User: The target is a Fis family transcriptional regulator from Burkholderiaceae.

Target sequence: MPKAIRDALSLEYHLQLEALRAGAGSLTALRILLRVAMAAAMLRELGYGGQHLHASDEYERIAGDAYESGEEGRYGFDRAAFCAFAALVTDHDAQLETAPVRVIDIVARQLERPGTAQ

Starting nanobody, numbered sequentially along the chain: EVQLVESGGGLVQPGGSLRLSCAASGFTFNAVDTIGWVRRAPGKGEELVARINLVLEATSYADSVKGRFTISADISKNTAYLQMNSLRVEDTAVYYCAKQKRGLFSMDVYFDYWGQGTLVTVSS

Folding the sequences together gives this model.
């Protein structure tokens, strides 16, 4: 993946993660980070990195707990949640650097499909 | 205490429209939950009609309803919806709302909570 695109994605992920650390994350922050978790798991299944990923249901549990604890549409991560998602973003950055663009595109298309509504 | 309550069923002519609602009572939806609509027609088994994961807004539909039905949700209102357009006699069934906890990565449908159902009759 081109460096400029990787850097823009990484900046977005880190900004959303910092918002959650500060207790100011939105539902969009949870959505973006869960999409990262799905993409990272798919890339690992295809043989591209992700050696330190938790099981995907662990990221769902953390996001669901953050949602339940939130108030007025603002959500936060405790230290353990922040560390888990920071490690996820770090592993995914490496995946985006090393995986072939064709493979990344396949994963991105699967995540960006509006359900199977036709 | 914890219930899914369907509403919006009734009698409608072929080609007509109905909107079904599914409201959570006694609890609130979690953004990571998945909501589904399952129907049972007379003499037929259950058919998963539509499914939505709330936070990702990822949807899927049975081939029999694609292009005619739309699932949606408003998490802040604890309600999911099924918009049914271009209804056919074959769509006559009891429609059930169901909820699945944390189903983002699973292709298998496993619902842990069900409503009582609402009857939709499509007839001249």
């Amino acid at each position: 993946m081109p460096k400029a695109i990787r850097d823009a994605l990484s900046l977005e992920y880190h900004l959303q993660l910092e918002a959650l650390r500060a207790g100011a994350g939105s539902l969009t922050a949870l959505r973006i980070l869960l999409r990262v978790a799905m993409a990272a798991a798919m890339l690992r299944e295809l043989g591209y990195g992700g050696q330190h990923l938790h099981a995907s249901d662990e990221y769902e549990r953390i996001a669901g707990d953050a949602y339940e604890s939130g108030e007025e549409g603002r959500y936060g991560f405790d230290r353990a949640a922040f560390c888990a998602f920071a490690a996820l973003v770090t592993d995914h950055d490496a995946q985006l650097e090393t995986a072939p663009v064709r493979v990344i595109d396949i994963v991105a298309r699967q995540l960006e499909r509006p359900g199977t509504a036709q | 205490e914890v219930q899914l309550v369907e509403s919006g069923g009734g009698l409608v002519q072929p080609g007509g429209s109905l909107r079904l609602s599914c409201a959570a009572s006694g609890f609130t939806f979690n953004a990571v939950d998945t909501i589904g609509w399952v129907r049972r027609a007379p003499g037929k088994g259950e058919e998963l009609v539509a499914r939505i994961n709330l936070v990702l807004e990822a949807t899927s539909y049975a081939d029999s309803v694609k292009g005619r039905f739309t699932i949606s949700a408003d998490i802040s209102k604890n309600t999911a919806y099924l918009q049914m357009n271009s209804l056919r006699v074959e769509d006559t069934a009891v429609y059930y709302c169901a909820k699945q906890k944390r189903g983002l990565f699973s292709m298998d449908v496993y619902f842990d909570y069900w409503g009582q159902g609402t009857l939709v009759t499509v007839s001249s």

Model: All structures here are modeled, so every effect on binding is a prediction rather than a measurement.

User: What is the expected binding outcome of R102K, in the binder's CDR3?

Model: Probably greatly diminished binding, so the start remains the working design. R102 lies against target E60 and R61 and forms a salt bridge with target D65. With lysine, no reliable bound arrangement emerges. Keeping the positive charge is apparently not enough, though the contacts do not say why.

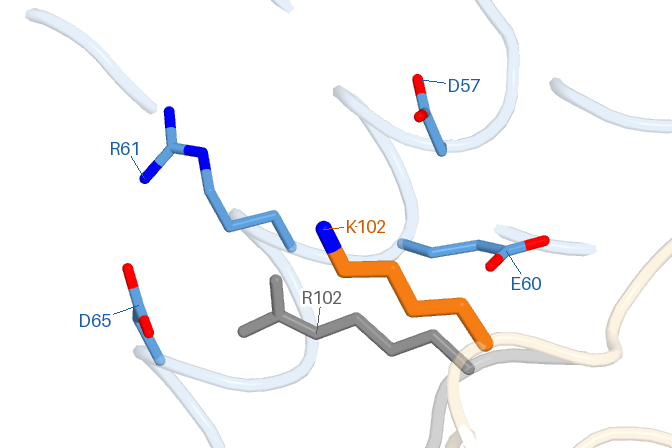
R102K is shown with the old side chain in gray, the new one in orange, and target D57, E60, R61 and D65 in blue. Only one of the repeated predictions is pictured each time, with dashes for its possible hydrogen bonds; some don't hold up in repeat predictions, and the text doesn't count them.

User: Claim: the A58I candidate, edited in CDR2, is a better binder than the working design. Agree or disagree?

Model: Agree, it is predicted to bind better, and A58I is carried forward. Alanine has no consistent contact, whereas isoleucine reaches target M38. The larger hydrocarbon side chain plausibly suits that nonpolar methionine. Binder L56 also picks up target R31 and R35, while binder L104 stops packing against target E60.

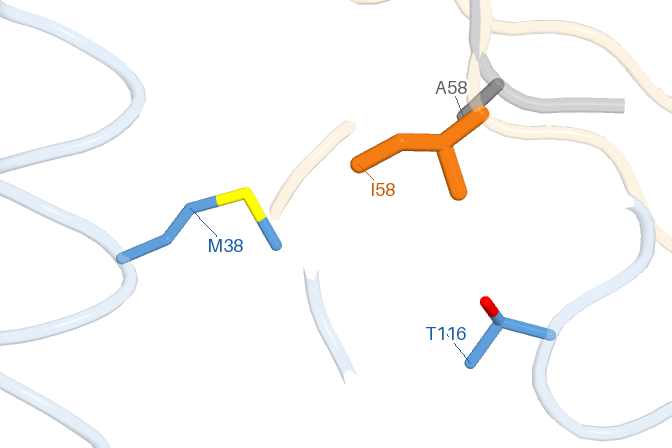
A58I is shown with target M38 and T116.

User: Describe how the A31T candidate, edited in CDR1, binds compared with the working design.

Model: It is predicted to bind far more weakly and is set aside. Binder A31 rests its methyl group against target Y67, and the threonine version cannot be placed with confidence. A branched, polar side chain may fit poorly beside that ring.

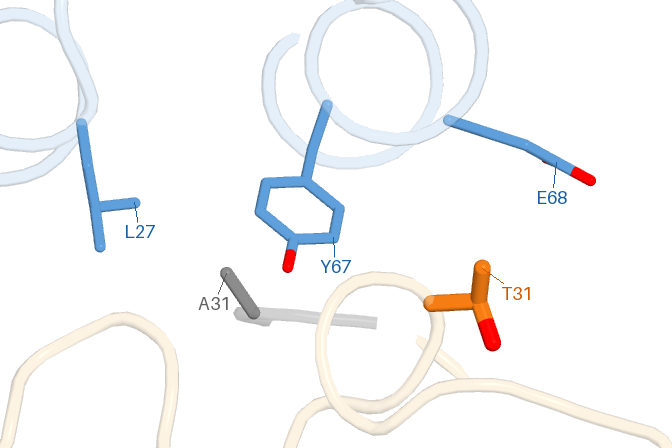
A31T is overlaid on the earlier design's pose, with target L27, Y67 and E68.

User: What is the expected outcome of A31I together with T59F in CDR2?

Model: Probably diminished binding, so neither is kept. Binder I31 retains target Y67 and adds L27 and L30. Binder T59 hydrogen bonds to the backbone of target G115 and T116, but F59 only leans on G115. The binder also shifts, and its V32, L56 and R102 give up some packing. The lost hydrogen bonds may outweigh the new hydrophobic contact, but the two edits cannot be separated.

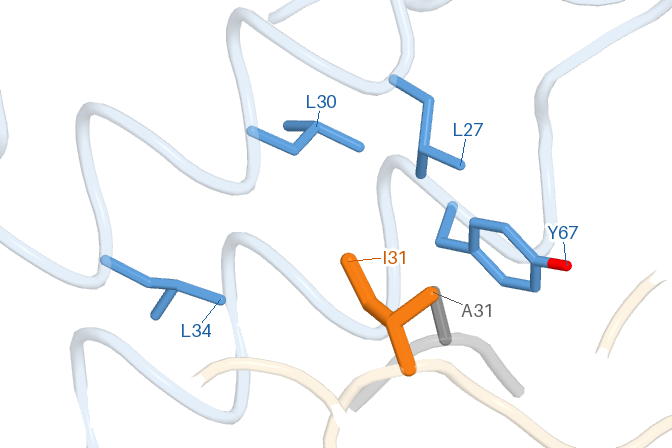
A31I is shown with target L27, L30, L34 and Y67.

User: Claim: combining L56F in CDR2 with L104V in CDR3 improves on the working design. Agree or disagree?

Model: Disagree; predicted binding is far worse, and both leucines stay. Binder L56 touches target R31, R35 and M38, with a backbone hydrogen bond to R35. In a shifted pose, F56 sits among target L27, L30, R31, L34, A63 and G64. Binder L104 touches target M38 and bonds through its backbone to E60, whereas V104 meets only target D57. The altered shapes may unseat the loops, with neither edit individually to blame on this evidence.

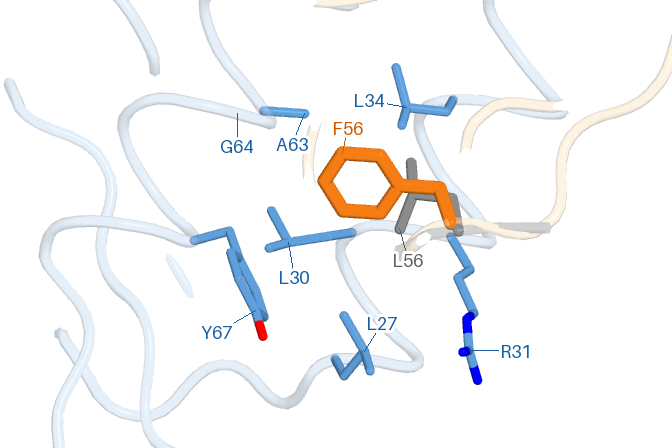
L56F is shown with the old binder laid onto the new pose, among target L27, L30, R31, L34, A63, G64 and Y67.

User: How does the G103L candidate, edited in CDR3, bind compared with the working design?

Model: It is expected to bind much more weakly, so glycine stays. The backbone of binder G103 hydrogen bonds to target E60, and leucine leaves no convincing complex. The loop may need glycine's small size or unusual backbone freedom to approach this helix.

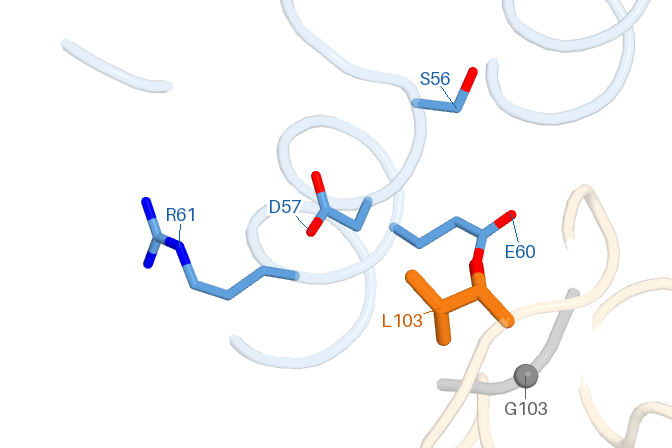
G103L is shown with target S56, D57, E60 and R61.

User: What binding outcome is expected for N30K, in CDR1?

Model: Probably a large loss, and the edit is dropped. Binder N30 hydrogen bonds to the backbone of target G64 and nestles against G64 and Y67. The lysine candidate has no dependable pose. A short amide probably fits this close approach to the helix better than a long, charged chain.

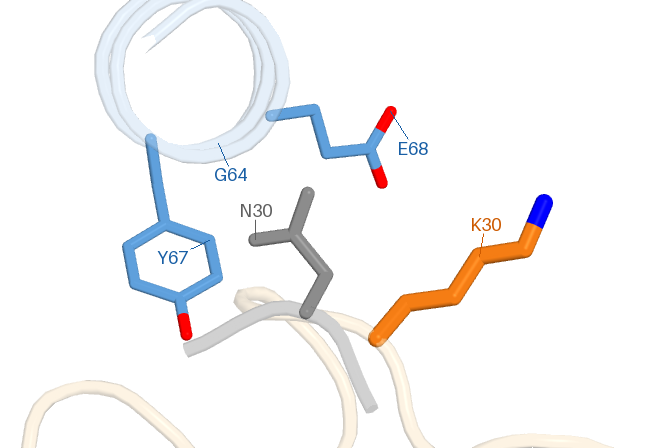
N30K is shown with target G64, Y67 and E68.

User: Claim: the R102G candidate is a better binder than the working design. Agree or disagree?

Model: Agree, its modeled binding is better, and R102G joins the working design. Going into this edit, the arginine lies against target E60 and R61, while glycine only grazes E60. The contacts do not explain the gain. Since lysine fares badly here, one possibility is that the loop settles more easily without a long, positive side chain.

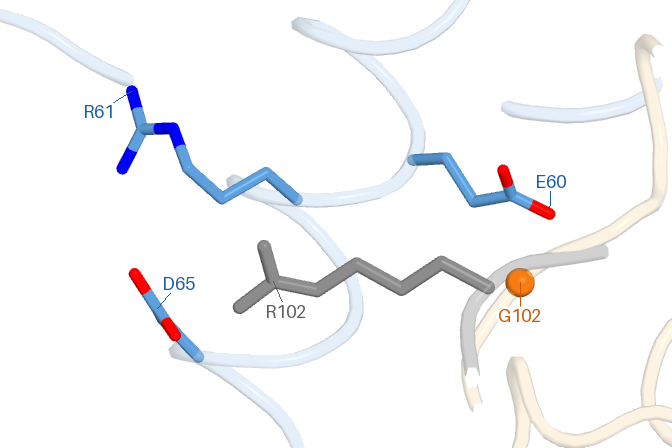
R102G is shown with target E60, R61 and D65.

User: Describe how a candidate with A31W and the CDR3 edit F105Y compares with the working design.

Model: It is predicted to bind far more weakly, and neither edit is kept. Binder A31 meets target Y67, and binder F105 sits among target A37, M38, S56 and E60. With both changed, the binder finds no trustworthy placement. Tryptophan's bulk or tyrosine's added hydroxyl could crowd its site, and either or both may be responsible.

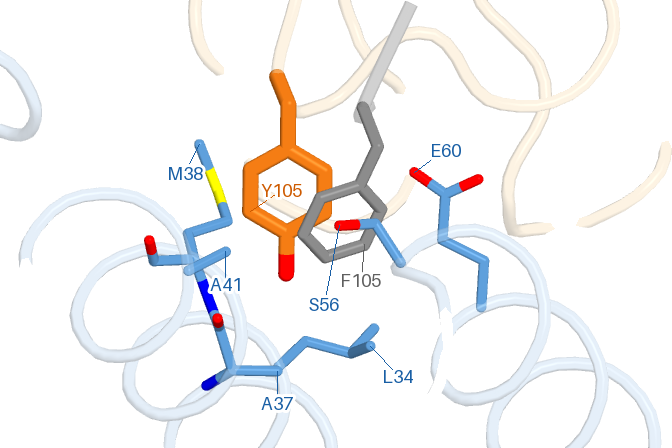
F105Y is shown with target L34, A37, M38, A41, S56 and E60.

User: What is the expected binding outcome of V55D, in CDR2?

Model: Probably sharply diminished binding, so valine stays. Binder V55 presses against target R31 and L34, and its backbone hydrogen bonds to R31. Aspartate yields no credible pose. Although an arginine is nearby, the site seems to favor a nonpolar group against the leucine and the arginine's hydrocarbon stem, where burying a charge would be costly.

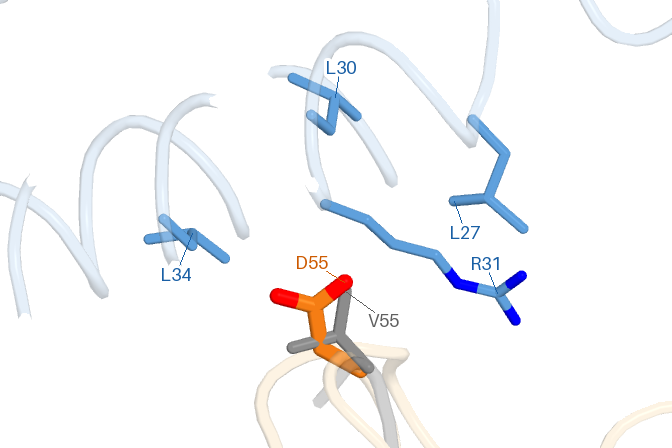
V55D is shown with target L27, L30, R31 and L34.

User: Claim: the F105H candidate binds better than the working design. Agree or disagree?

Model: Disagree; it is predicted to bind worse, so F105 remains. Histidine keeps target M38 and S56 and adds a hydrogen bond to S56, but loses phenylalanine's contact with A37 and E60. Binder V55 also parts from target L34. The new bond apparently does not make up for a smaller, more polar ring.

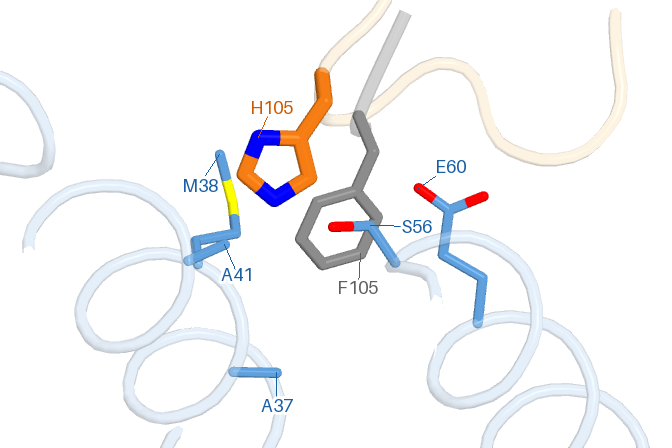
F105H is shown with target A37, M38, A41, S56 and E60.

User: Describe how the T34W candidate, edited in CDR1, binds compared with the working design.

Model: Its computed binding is much weaker, and it is set aside. Binder T34 has no lasting contact, while tryptophan hydrogen bonds to target E60. However, the pose moves, separating binder L56 from target R31 and R35, and binder F105 from E60. Making room for the large ring seems to cost more than the bond returns.

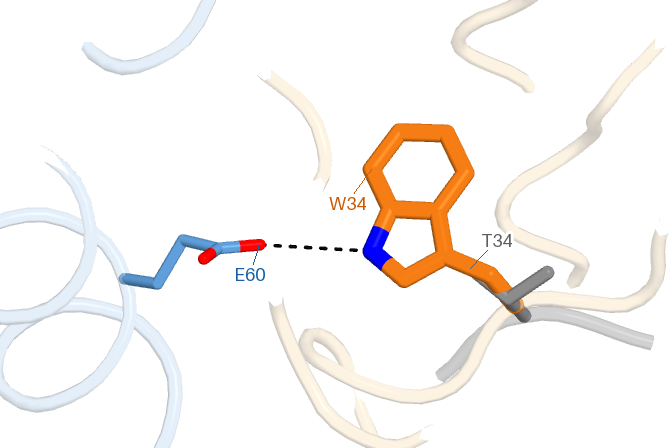
T34W is shown with target E60.

User: What is the expected binding outcome of N30D?

Model: Probably greatly diminished binding, so asparagine stays. The binder adopts a different pose, in which D30 has no stable contact to replace those of N30 with target G64 and Y67. Aspartate is nearly the same size, but its side chain cannot donate a hydrogen bond, and nearby target D65 and E68 may repel it.

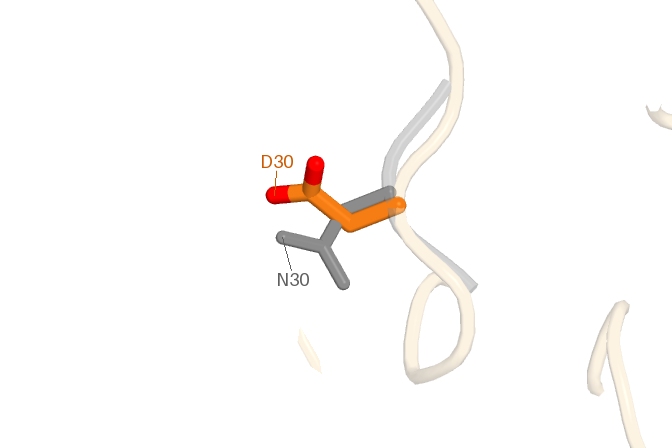
N30D is shown with the old binder laid onto the new pose and no target residue near enough to draw.

User: Claim: N53Y in CDR2 plus M107S in CDR3 gives a better binder than the working design. Agree or disagree?

Model: Agree, predicted binding is better, and both edits are carried forward. Binder N53 only brushes target E60, whereas tyrosine lies against it and forms a hydrogen bond. Binder position 107 has no consistent contact before or after. Elsewhere, binder K101 gains a salt bridge to target D65, binder V55 trades target L34 for L27, and binder F105 loses E60. Tyrosine's reach is a tempting explanation, but neither edit is made alone.

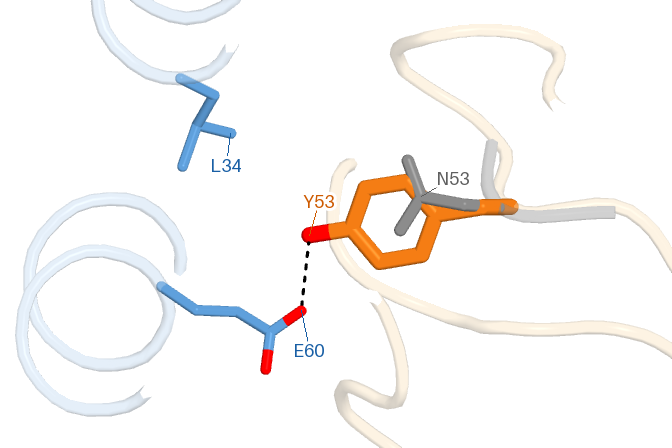
N53Y is shown with target L34 and E60.

User: How does the N30R candidate bind compared with the working design?

Model: It is expected to bind far more weakly and is dropped. Arginine keeps the hydrogen bond to target G64 and adds salt bridges to D65 and E68, but leaves Y67. Binder K101 loses its own bridge to D65, and binder V32 loses target A63. The new charge pairs may simply displace useful contacts. Together with lysine and aspartate, this suggests a need for a compact, neutral side chain.

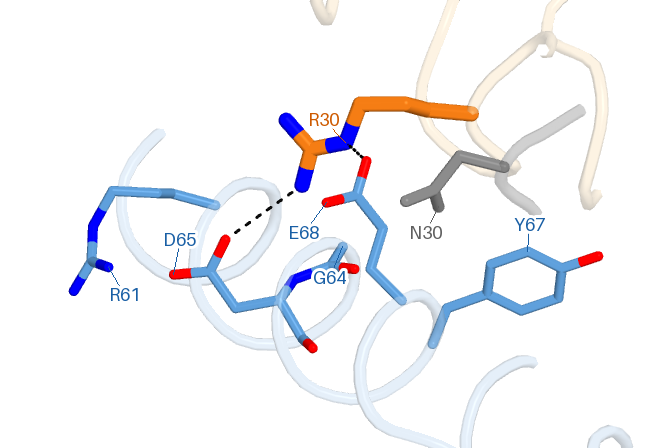
N30R is shown with target R61, G64, D65, Y67 and E68.

User: What is the expected binding outcome of Y53R?

Model: Probably about unchanged binding, so the working design keeps Y53. Arginine gives up tyrosine's hold on target E60 and finds no steady partner. The bridge from binder K101 to target D65 goes too, as does the contact of binder L56 with target R31. In exchange, binder E57 forms a salt bridge with R31, and binder L104 packs against E60. These changes may roughly cancel.

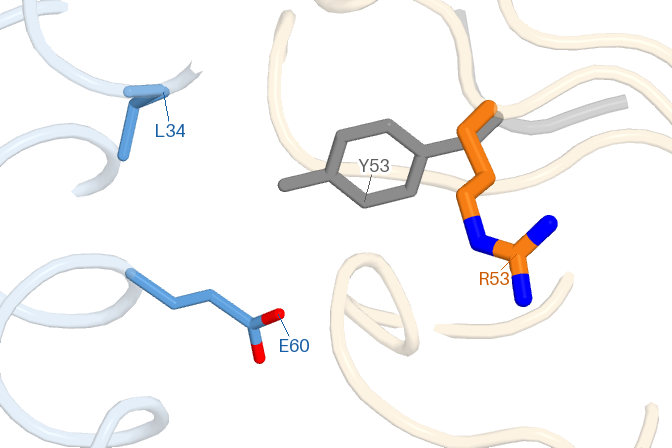
Y53R is shown with target L34 and E60.

User: Which design is best overall, and what does this target want from a binder?

Model: The best carries N53Y, A58I, R102G and M107S. It has a confidently modeled interface and is predicted to bind far better than the start.

Its sequence: EVQLVESGGGLVQPGGSLRLSCAASGFTFNAVDTIGWVRRAPGKGEELVARIYLVLEITSYADSVKGRFTISADISKNTAYLQMNSLRVEDTAVYYCAKQKGGLFSSDVYFDYWGQGTLVTVSS

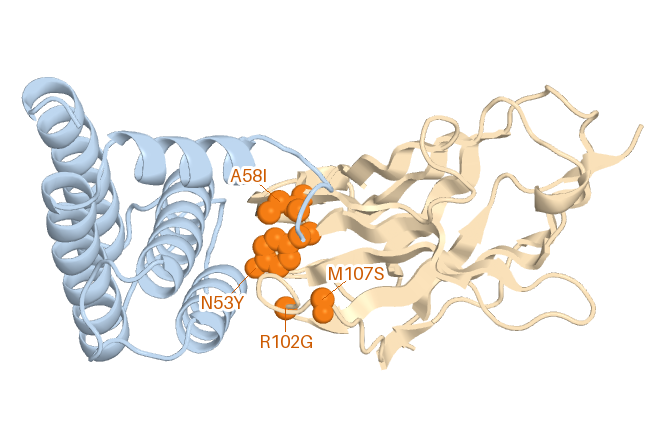
The whole final complex is shown with the target in pale blue, the binder in pale orange, and side chains that differ from the start as orange spheres.

Along the target's helical stretch from L27 to M38, the predictions favor nonpolar binder side chains: V55, L56, I58, L104 and the aromatic F105. Against target A63, G64 and Y67, they favor compact CDR1 residues, with a neutral amide at N30, a small A31 and a nonpolar V32.

Polar contacts complete the modeled interface. The backbones of binder G103 and L104 bond to target E60, binder T59 pairs with the backbone of target G115, and binder K101 bridges to target D65. Glycine is the preferred residue among those tried at binder positions 102 and 103, while position 53 accepts tyrosine or arginine.

The predictions argue against charge at binder positions 30 and 55, bulk at 34 and 103, threonine at 31 and histidine at 105. They also disfavor adding a hydrogen bond or salt bridge when it disturbs the fit of N30 or moves the whole binder.